Designing a minibinder against a Burkholderia protein

An arginine sits on a target helix between a proline and a phenylalanine, offering a binder both a positive charge and a long stem to lean against. It belongs to an aminopeptidase N C-terminal domain-containing protein from Burkholderia. Every structure and every effect on binding here is computed rather than measured.

The target sequence: MARERCARRFRRSSRRIRHRQSVRALRHHEVVVRERAHRQSVRQGLRACIRIQHAAPRRLCHARLAAALTAGRVAGRVAGAARAADRALDDFYRRFENEALVIDKWFSMQATRRGTPEHPTLDIVRKLLAHPAFNLKNPNRARSLIFGFCSANPAQFHAADGSGYAFWADQVLALDALNPQVAARLARALELWRRFTPSLREKMRDALERVAANAQSRDVREIVEKALA

The starting minibinder, of 86 residues: SDLKEARAQVMKVSLSLFDLDDLRIEYEWAEEPDEDVARKIRETKAKIRRQLAEYRKLLKKLSPKEREQIEEQFGKDEDIEGDLDD

Here is the predicted structure of the unmutated complex.
């Protein structure tokens, strides 16, 4: 009786938390929040473009950035458009590569992209780990790309196959060797794992256990061991 | 050294920015506006501004080469402050 009521409440609580995070993320990202964040990123890129470019050719820069971000949205449905978006994003990078704040936003914009089955956001994020401007030792770049994906893209991070959690574990362990305090911040992403559905909860637990077994710093171990307790 | 102190200080700023991002996400995903979270956001922004002020003092002690080094890794202090108003 008490075990059954406690288990039922736990499953309902986890389903509610996962539902709120996943459904709200999908609804808000796809209709309200994703569209707002997308438009805000376009405006920020345009301001940086105008600020760096003397007068001419602001219109061309605006059109290229707008086309890239539009193609990125369409790329959620068509693989050919994804290649066009990638070229436009590379062109944007080459124009603004010396502007650290602009490049931080360029990383975060890609970390929070809407993904498709053919072009998952995680694949984009993994390619960007090898990008010349990415440096895991730079906390702002780690925040923009890795924390952007893990914390600000719940629709992609909580993918049913658990690939987001495997990626999270990889990055926590890599940061643990470089900057334990940054690693500990990322380690918090799975603290509420027991509140998720059974399928996601098991994959989150597996990722937490992997980090607990391999982390060297006290900072990271304290976070993940407490989460597992 | 002065460079070591400046790096430690900008790391404090960076860690507080992670905390701010967590609060912004919590506020954004709430079903209704949460004033306790909004207050924590304002307090965290104020904390970061104080941490940046201390970092700027340390930056003034650095040689041009040392300043270039730290800014290559962490960006310019003005860019960090501009991000707080989002």
């Amino acid at each position: 009786m008490a075990r059954e009521r406690c288990a039922r409440r736990f499953r309902r609580s986890s389903r509610r938390i996962r539902h709120r995070q996943s459904v709200r993320a999908l609804r808000h990202h796809e209709v309200v929040v994703r569209e707002r964040a997308h438009r805000q990123s376009v405006r920020q890129g345009l301001r940086a473009c105008i600020r760096i470019q003397h007068a001419a050719p602001r219109r061309l820069c605006h059109a290229r950035l707008a086309a890239a971000l539009t193609a990125g949205r369409v790329a959620g449905r068509v693989a050919g458009a994804a290649r066009a978006a990638d070229r436009a994003l590379d062109d944007f990078y080459r124009r603004f590569e010396n502007e650290a704040l602009v490049i931080d936003k360029w990383f975060s914009m890609q970390a929070t992209r809407r993904g498709t089955p053919e072009h998952p956001t995680l694949d984009i994020v993994r390619k960007l780990l090898a990008h010349p401007a990415f440096n895991l030792k730079n906390p702002n770049r780690a925040r923009s790309l890795i924390f952007g994906f893990c914390s600000a893209n719940p629709a992609q991070f909580h993918a049913a196959d658990g690939s987001g959690y495997a990626f999270w574990a990889d990055q926590v362990l890599a940061l643990d060797a470089l900057n334990p305090q940054v690693a500990a911040r990322l380690a918090r992403a799975l603290e509420l794992w027991r509140r998720f559905t059974p399928s996601l909860r098991e994959k989150m637990r597996d990722a937490l256990e992997r980090v607990a077994a391999n982390a060297q710093s006290r900072d990271v171990r304290e976070i993940v061991e407490k989460a597992l307790a | 050294s002065d460079l070591k102190e400046a790096r430690a200080q900008v790391m404090k700023v960076s860690l507080s920015l992670f905390d701010l991002d967590d609060l912004r996400i919590e506020y954004e995903w709430a079903e209704e506006p949460d004033e306790d979270v909004a207050r924590k956001i304002r307090e965290t922004k104020a904390k970061i501004r104080r941490q940046l002020a201390e970092y700027r003092k340390l930056l003034k002690k650095l040689s041009p080469k040392e300043r270039e080094q730290i800014e290559e890794q962490f960006g310019k202090d003005e860019d960090i402050e501009g991000d707080l108003d989002d």

The binder's first helix lays Phe18 against that arginine, the target's Arg143, while its third and fourth helices add further contacts. Each design is made from the incumbent, the best so far, and compared with it. All mutations are in the binder.

With leucine 15 to valine, alanine 30 to valine, glutamine 73 to lysine and aspartate 79 to lysine in place, predicted binding is far worse. Previously, Leu15 touches the target's Gln181 and Arg185, Gln73 hydrogen-bonds to its Lys137 and Asn138, and Asp79 meets its Leu101; Ala30, in a loop, has no steady partner. The variant cannot be placed reliably, and no single mutation can be blamed.

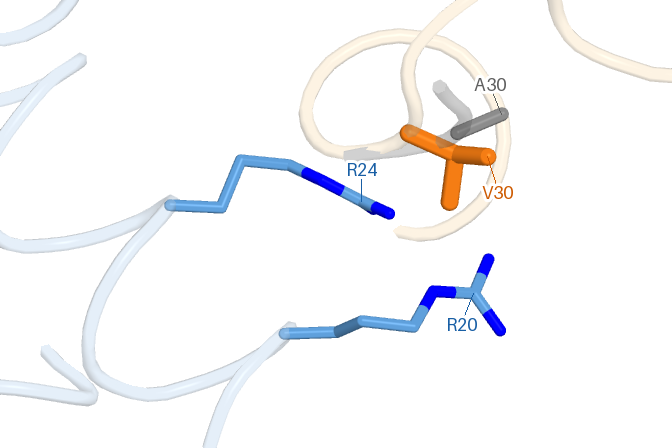
Alanine 30 to valine is overlaid on the earlier pose near target Arg20 and Arg24, with the old side chain gray, the new orange and target residues blue. The close-ups each come from a single predicted structure, whose polar contacts are dashed; the text follows the consensus of the predictions, so the two can differ.

The design carrying glutamate 5 to lysine, serine 14 to glutamine, aspartate 36 to glutamate and phenylalanine 74 to tyrosine is predicted to bind more strongly, and becomes the incumbent. Gln14 keeps serine's contact with target Pro139 and adds a hydrogen bond to target Asn140. Tyr74 preserves the old contacts with those residues, while positions 5 and 36 make no lasting contact. Glutamine's longer reach may help, but its contribution is not isolated.

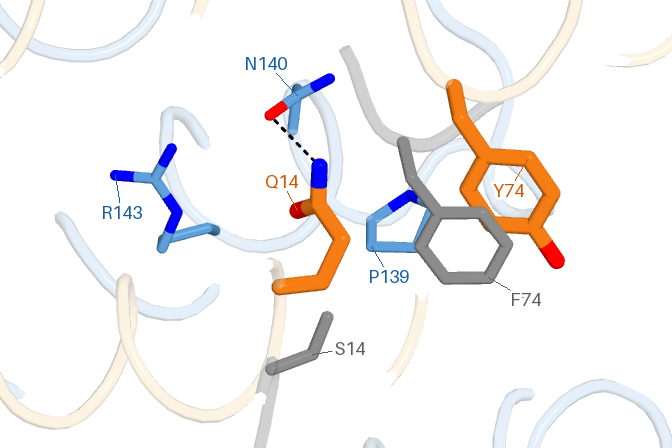
Phenylalanine 74 to tyrosine and serine 14 to glutamine appear with target Pro139, Asn140 and Arg143.

Under methionine 11 to phenylalanine, leucine 15 to tyrosine, phenylalanine 18 to methionine and aspartate 21 to glutamate, modelled binding is far worse. The original first-helix residues face target Pro139, Phe147, Gln181 and their neighbours, with Asp21 salt-bridged to target Arg143. No trustworthy pose emerges, perhaps because so much of this face changes shape at once.

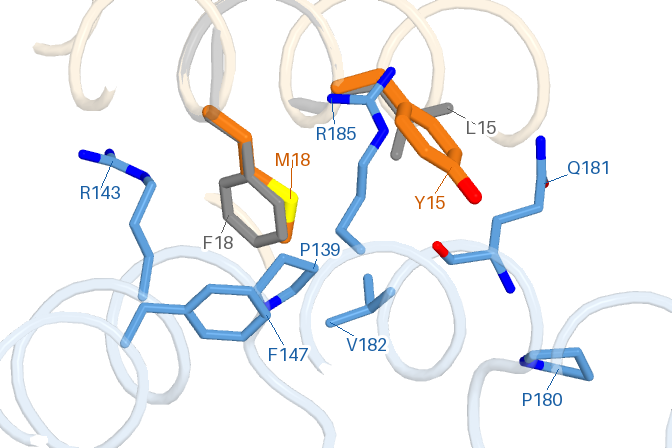
Phenylalanine 18 to methionine and leucine 15 to tyrosine are overlaid on the earlier pose near target Arg143, Phe147, Gln181 and Arg185.

With leucine 23 to phenylalanine in place, the target is predicted to be engaged about as well as by the incumbent. Neither side chain steadily touches the target from this first-helix position, and the mutation is not kept.

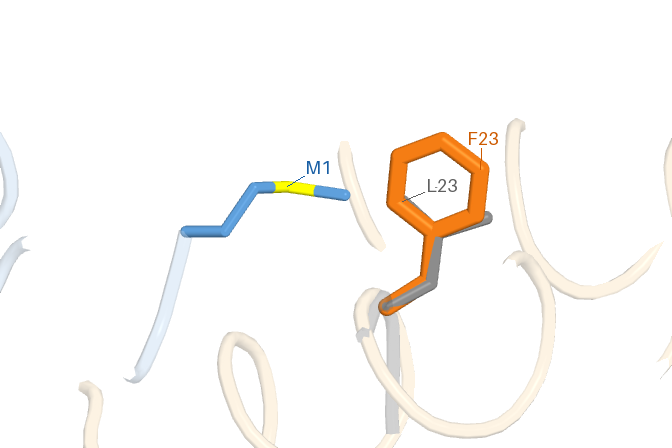
Leucine 23 to phenylalanine appears near target Met1, with the old binder overlaid on the new pose.

The leucine 15 to phenylalanine design has weaker computed binding than the incumbent. The ring touches target Gln181 and Val182, but loses leucine's packing and backbone hydrogen bond with target Arg185, which now bonds to the backbone of binder Phe18. The bulky ring probably seats the helix less well.

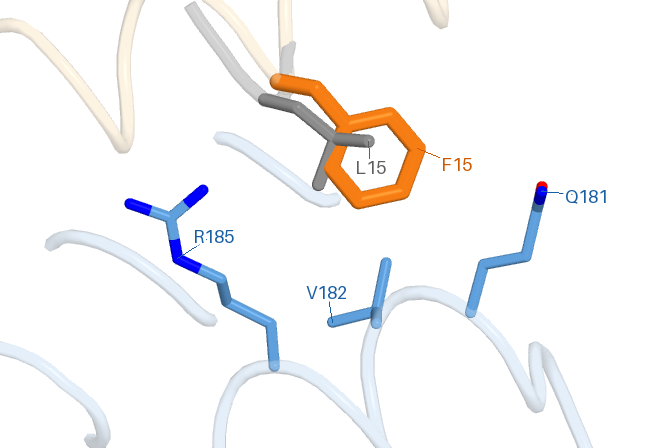
Leucine 15 to phenylalanine appears with target Gln181, Val182 and Arg185.

Under tryptophan 29 to arginine, predicted binding is essentially unaffected. At the end of the first helix, both residues rest on target Pro154, and arginine adds a hydrogen bond to the backbone of target Ser151. That bond may merely offset losing the broad ring. Tryptophan stays.

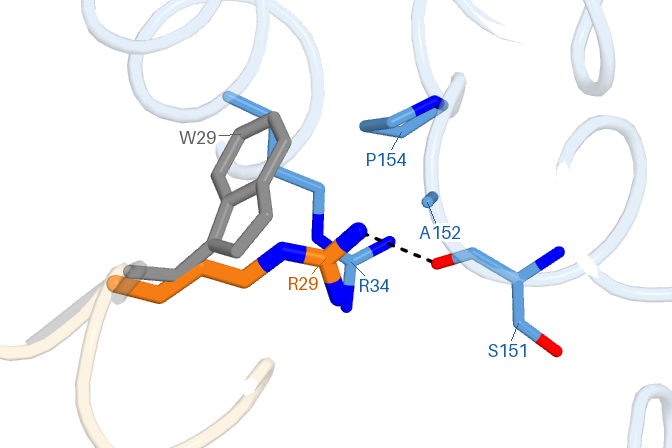
Tryptophan 29 to arginine appears near target Ser151 and Pro154, with the old binder overlaid on the new pose.

With aspartate 83 to glutamate in place, modelled binding roughly matches the incumbent's. Asp83, in the fourth helix, touches target Leu101 and pairs with target Lys105. Glutamate keeps the former contact and shifts its salt bridge to target Arg143, but approaches target Asp104, where repulsion may cancel any gain. The incumbent stands.

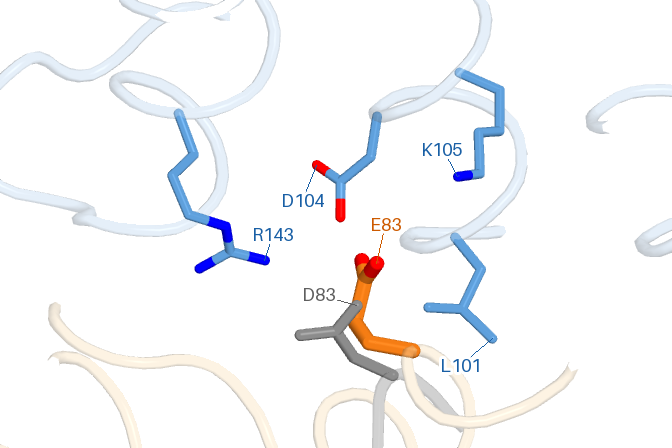
Aspartate 83 to glutamate appears with target Leu101, Asp104, Lys105 and Arg143.

The tyrosine 74 to histidine design is expected to bind more weakly. Either third-helix residue lies against target Pro139 and hydrogen-bonds through its backbone to target Asn140, so the contacts do not explain the loss. A smaller, more polar ring may cover the proline less well.

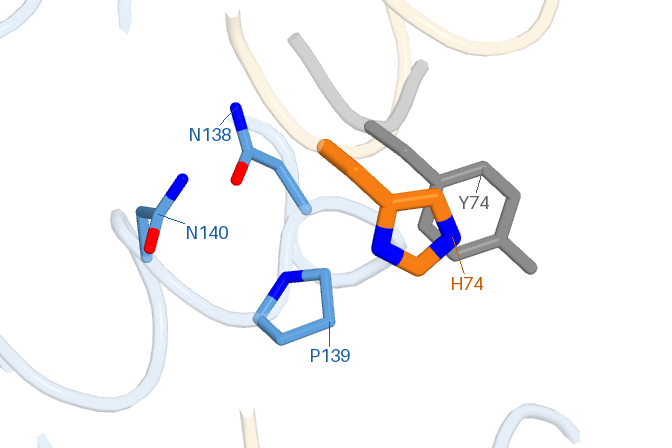
Tyrosine 74 to histidine appears with target Asn138, Pro139 and Asn140.

Under aspartate 83 to asparagine, predicted binding is better, making this the incumbent. The neutral amide gives up target Leu101 and Lys105 and hydrogen-bonds to target Arg143. Since glutamate also reaches that arginine without benefit, the advantage may lie in doing so without bringing negative charge near target Asp104.

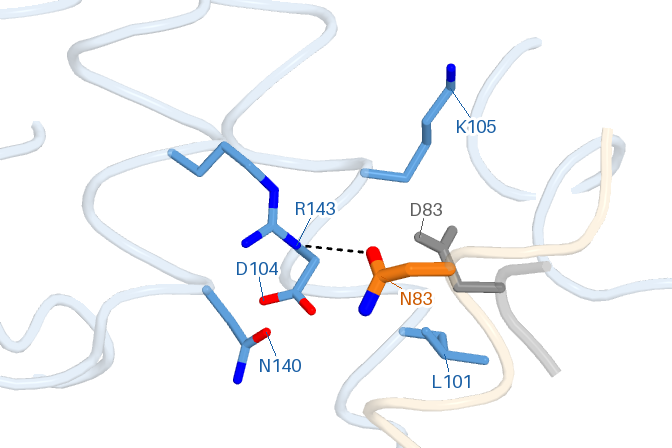
Aspartate 83 to asparagine appears with target Leu101, Asp104, Lys105 and Arg143.

With aspartate 85 to tryptophan in place, computed binding is about level with the incumbent's. This loop position, previously without a steady partner, now lies against target Ile52 and Leu101. Holding a flexible tail still may cost what the hydrophobic contact earns. Aspartate remains.

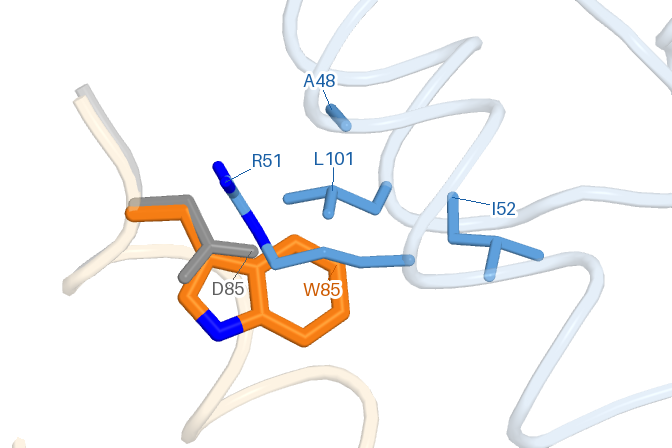
Aspartate 85 to tryptophan appears near target Ile52 and Leu101, with the old binder overlaid on the new pose.

The isoleucine 25 to arginine design is predicted to bind more strongly, and takes over as incumbent. Both first-helix side chains sit against target Ser151 and Ala152, and arginine forms no new salt bridge to explain the gain. The pose does shift, bringing binder Phe18 onto target Pro139, so the benefit may be indirect.

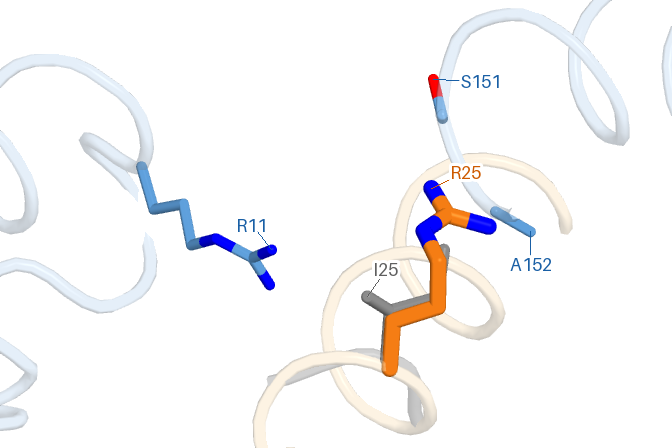
Isoleucine 25 to arginine appears near target Ser151 and Ala152, with the old binder overlaid on the new pose.

Under phenylalanine 18 to tyrosine, modelled binding hardly changes. The ring still nestles among target Pro139, Arg143, Phe147 and Val182, adding contact with target Arg185 and hydrogen bonds to the target backbone at Pro139 and Arg143. These may only repay the cost of stripping water from the hydroxyl. Phenylalanine is retained.

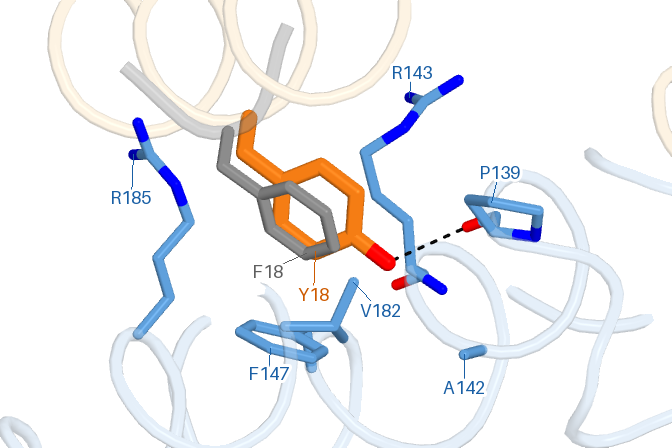
Phenylalanine 18 to tyrosine appears with target Pro139, Arg143, Phe147, Val182 and Arg185.

With leucine 15 to glutamine in place, the target is predicted to be held about equally well. Glutamine trades leucine's packing for a hydrogen bond to the backbone of target Gln181, while binder Asp22 gains a salt bridge to target Arg185. Unlike phenylalanine, it keeps its own backbone bond to that arginine, which may explain the tolerance. Leucine stays.

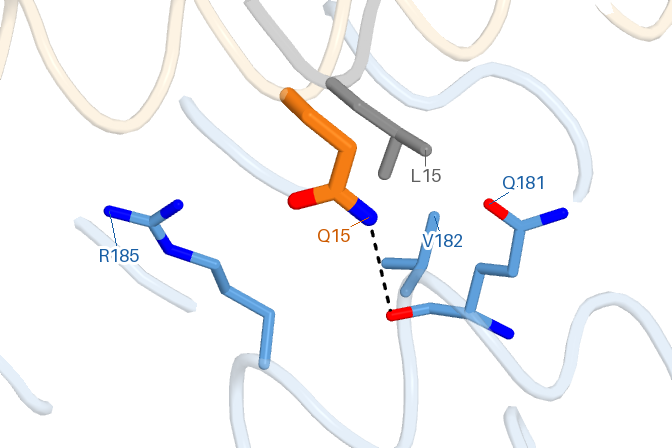
Leucine 15 to glutamine appears with target Gln181, Val182 and Arg185.

The glutamate 28 to threonine design has computed binding on par with the incumbent's, and is not adopted. Both first-helix residues only graze target Gln40, so little seems at stake.

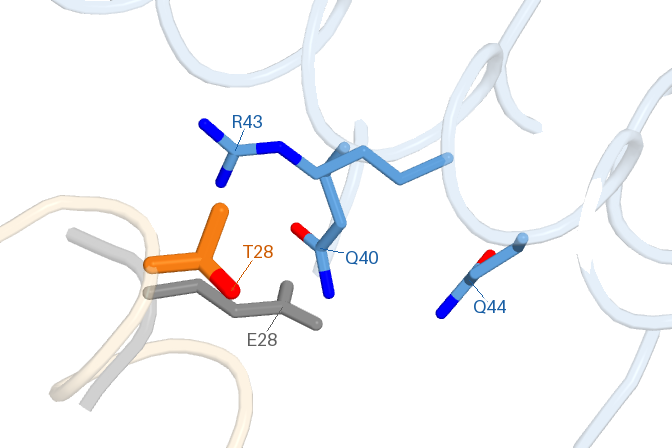
Glutamate 28 to threonine appears with target Gln40, Arg43 and Gln44.

Under leucine 17 to glutamate, predicted binding is worse. Leucine presses against target Arg143 from the first helix, whereas glutamate forms a salt bridge with it. Binder Asp21 already pairs with that arginine, so nonpolar cover is plausibly worth more than another charge.

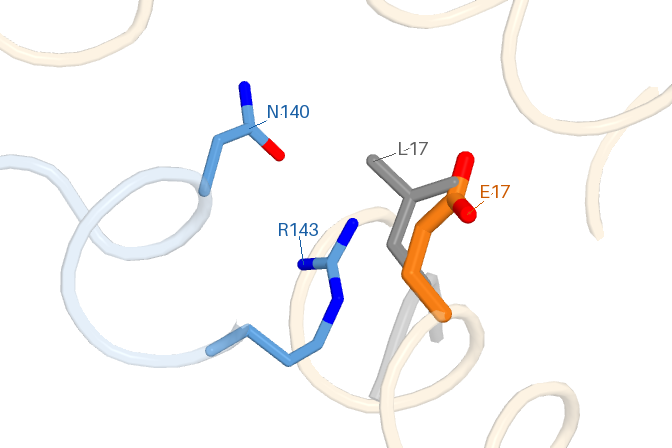
Leucine 17 to glutamate appears with target Asn140 and Arg143.

The best design overall carries Lys5, Gln14, Arg25, Glu36, Tyr74 and Asn83. Its interface is confidently modelled, and its predicted binding is far better than the starting design's.

Its sequence: SDLKKARAQVMKVQLSLFDLDDLRREYEWAEEPDEEVARKIRETKAKIRRQLAEYRKLLKKLSPKEREQIEEQYGKDEDIEGNLDD

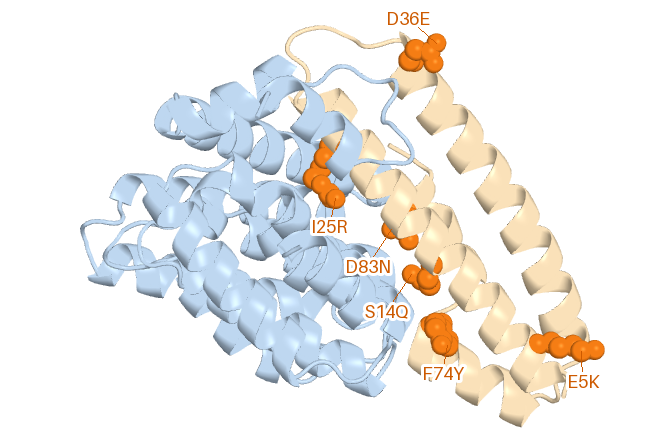
The final complex shows the target in pale blue and the binder in pale orange, with side chains that differ from the start as orange spheres.

The predictions favor a first helix centred on phenylalanine or tyrosine at position 18, among target Pro139, Arg143, Phe147 and Val182. Around the target's Arg143, the binder supplies nonpolar Leu17, acidic Asp21 and neutral amides at 14 and 83. Binder Met11, Asp19 and Gln73 also line the interface, though like Gln14 and Asp21 they are never tested alone.

Elsewhere on the binder, the predictions favor leucine or glutamine at 15, arginine at 25, tryptophan or arginine at 29, and tyrosine over histidine at 74. They argue against a bulky ring at 15, an acid at 17 or 83, and remodelling much of the contact face at once. An added hydrogen bond or salt bridge must always be weighed against what it replaces.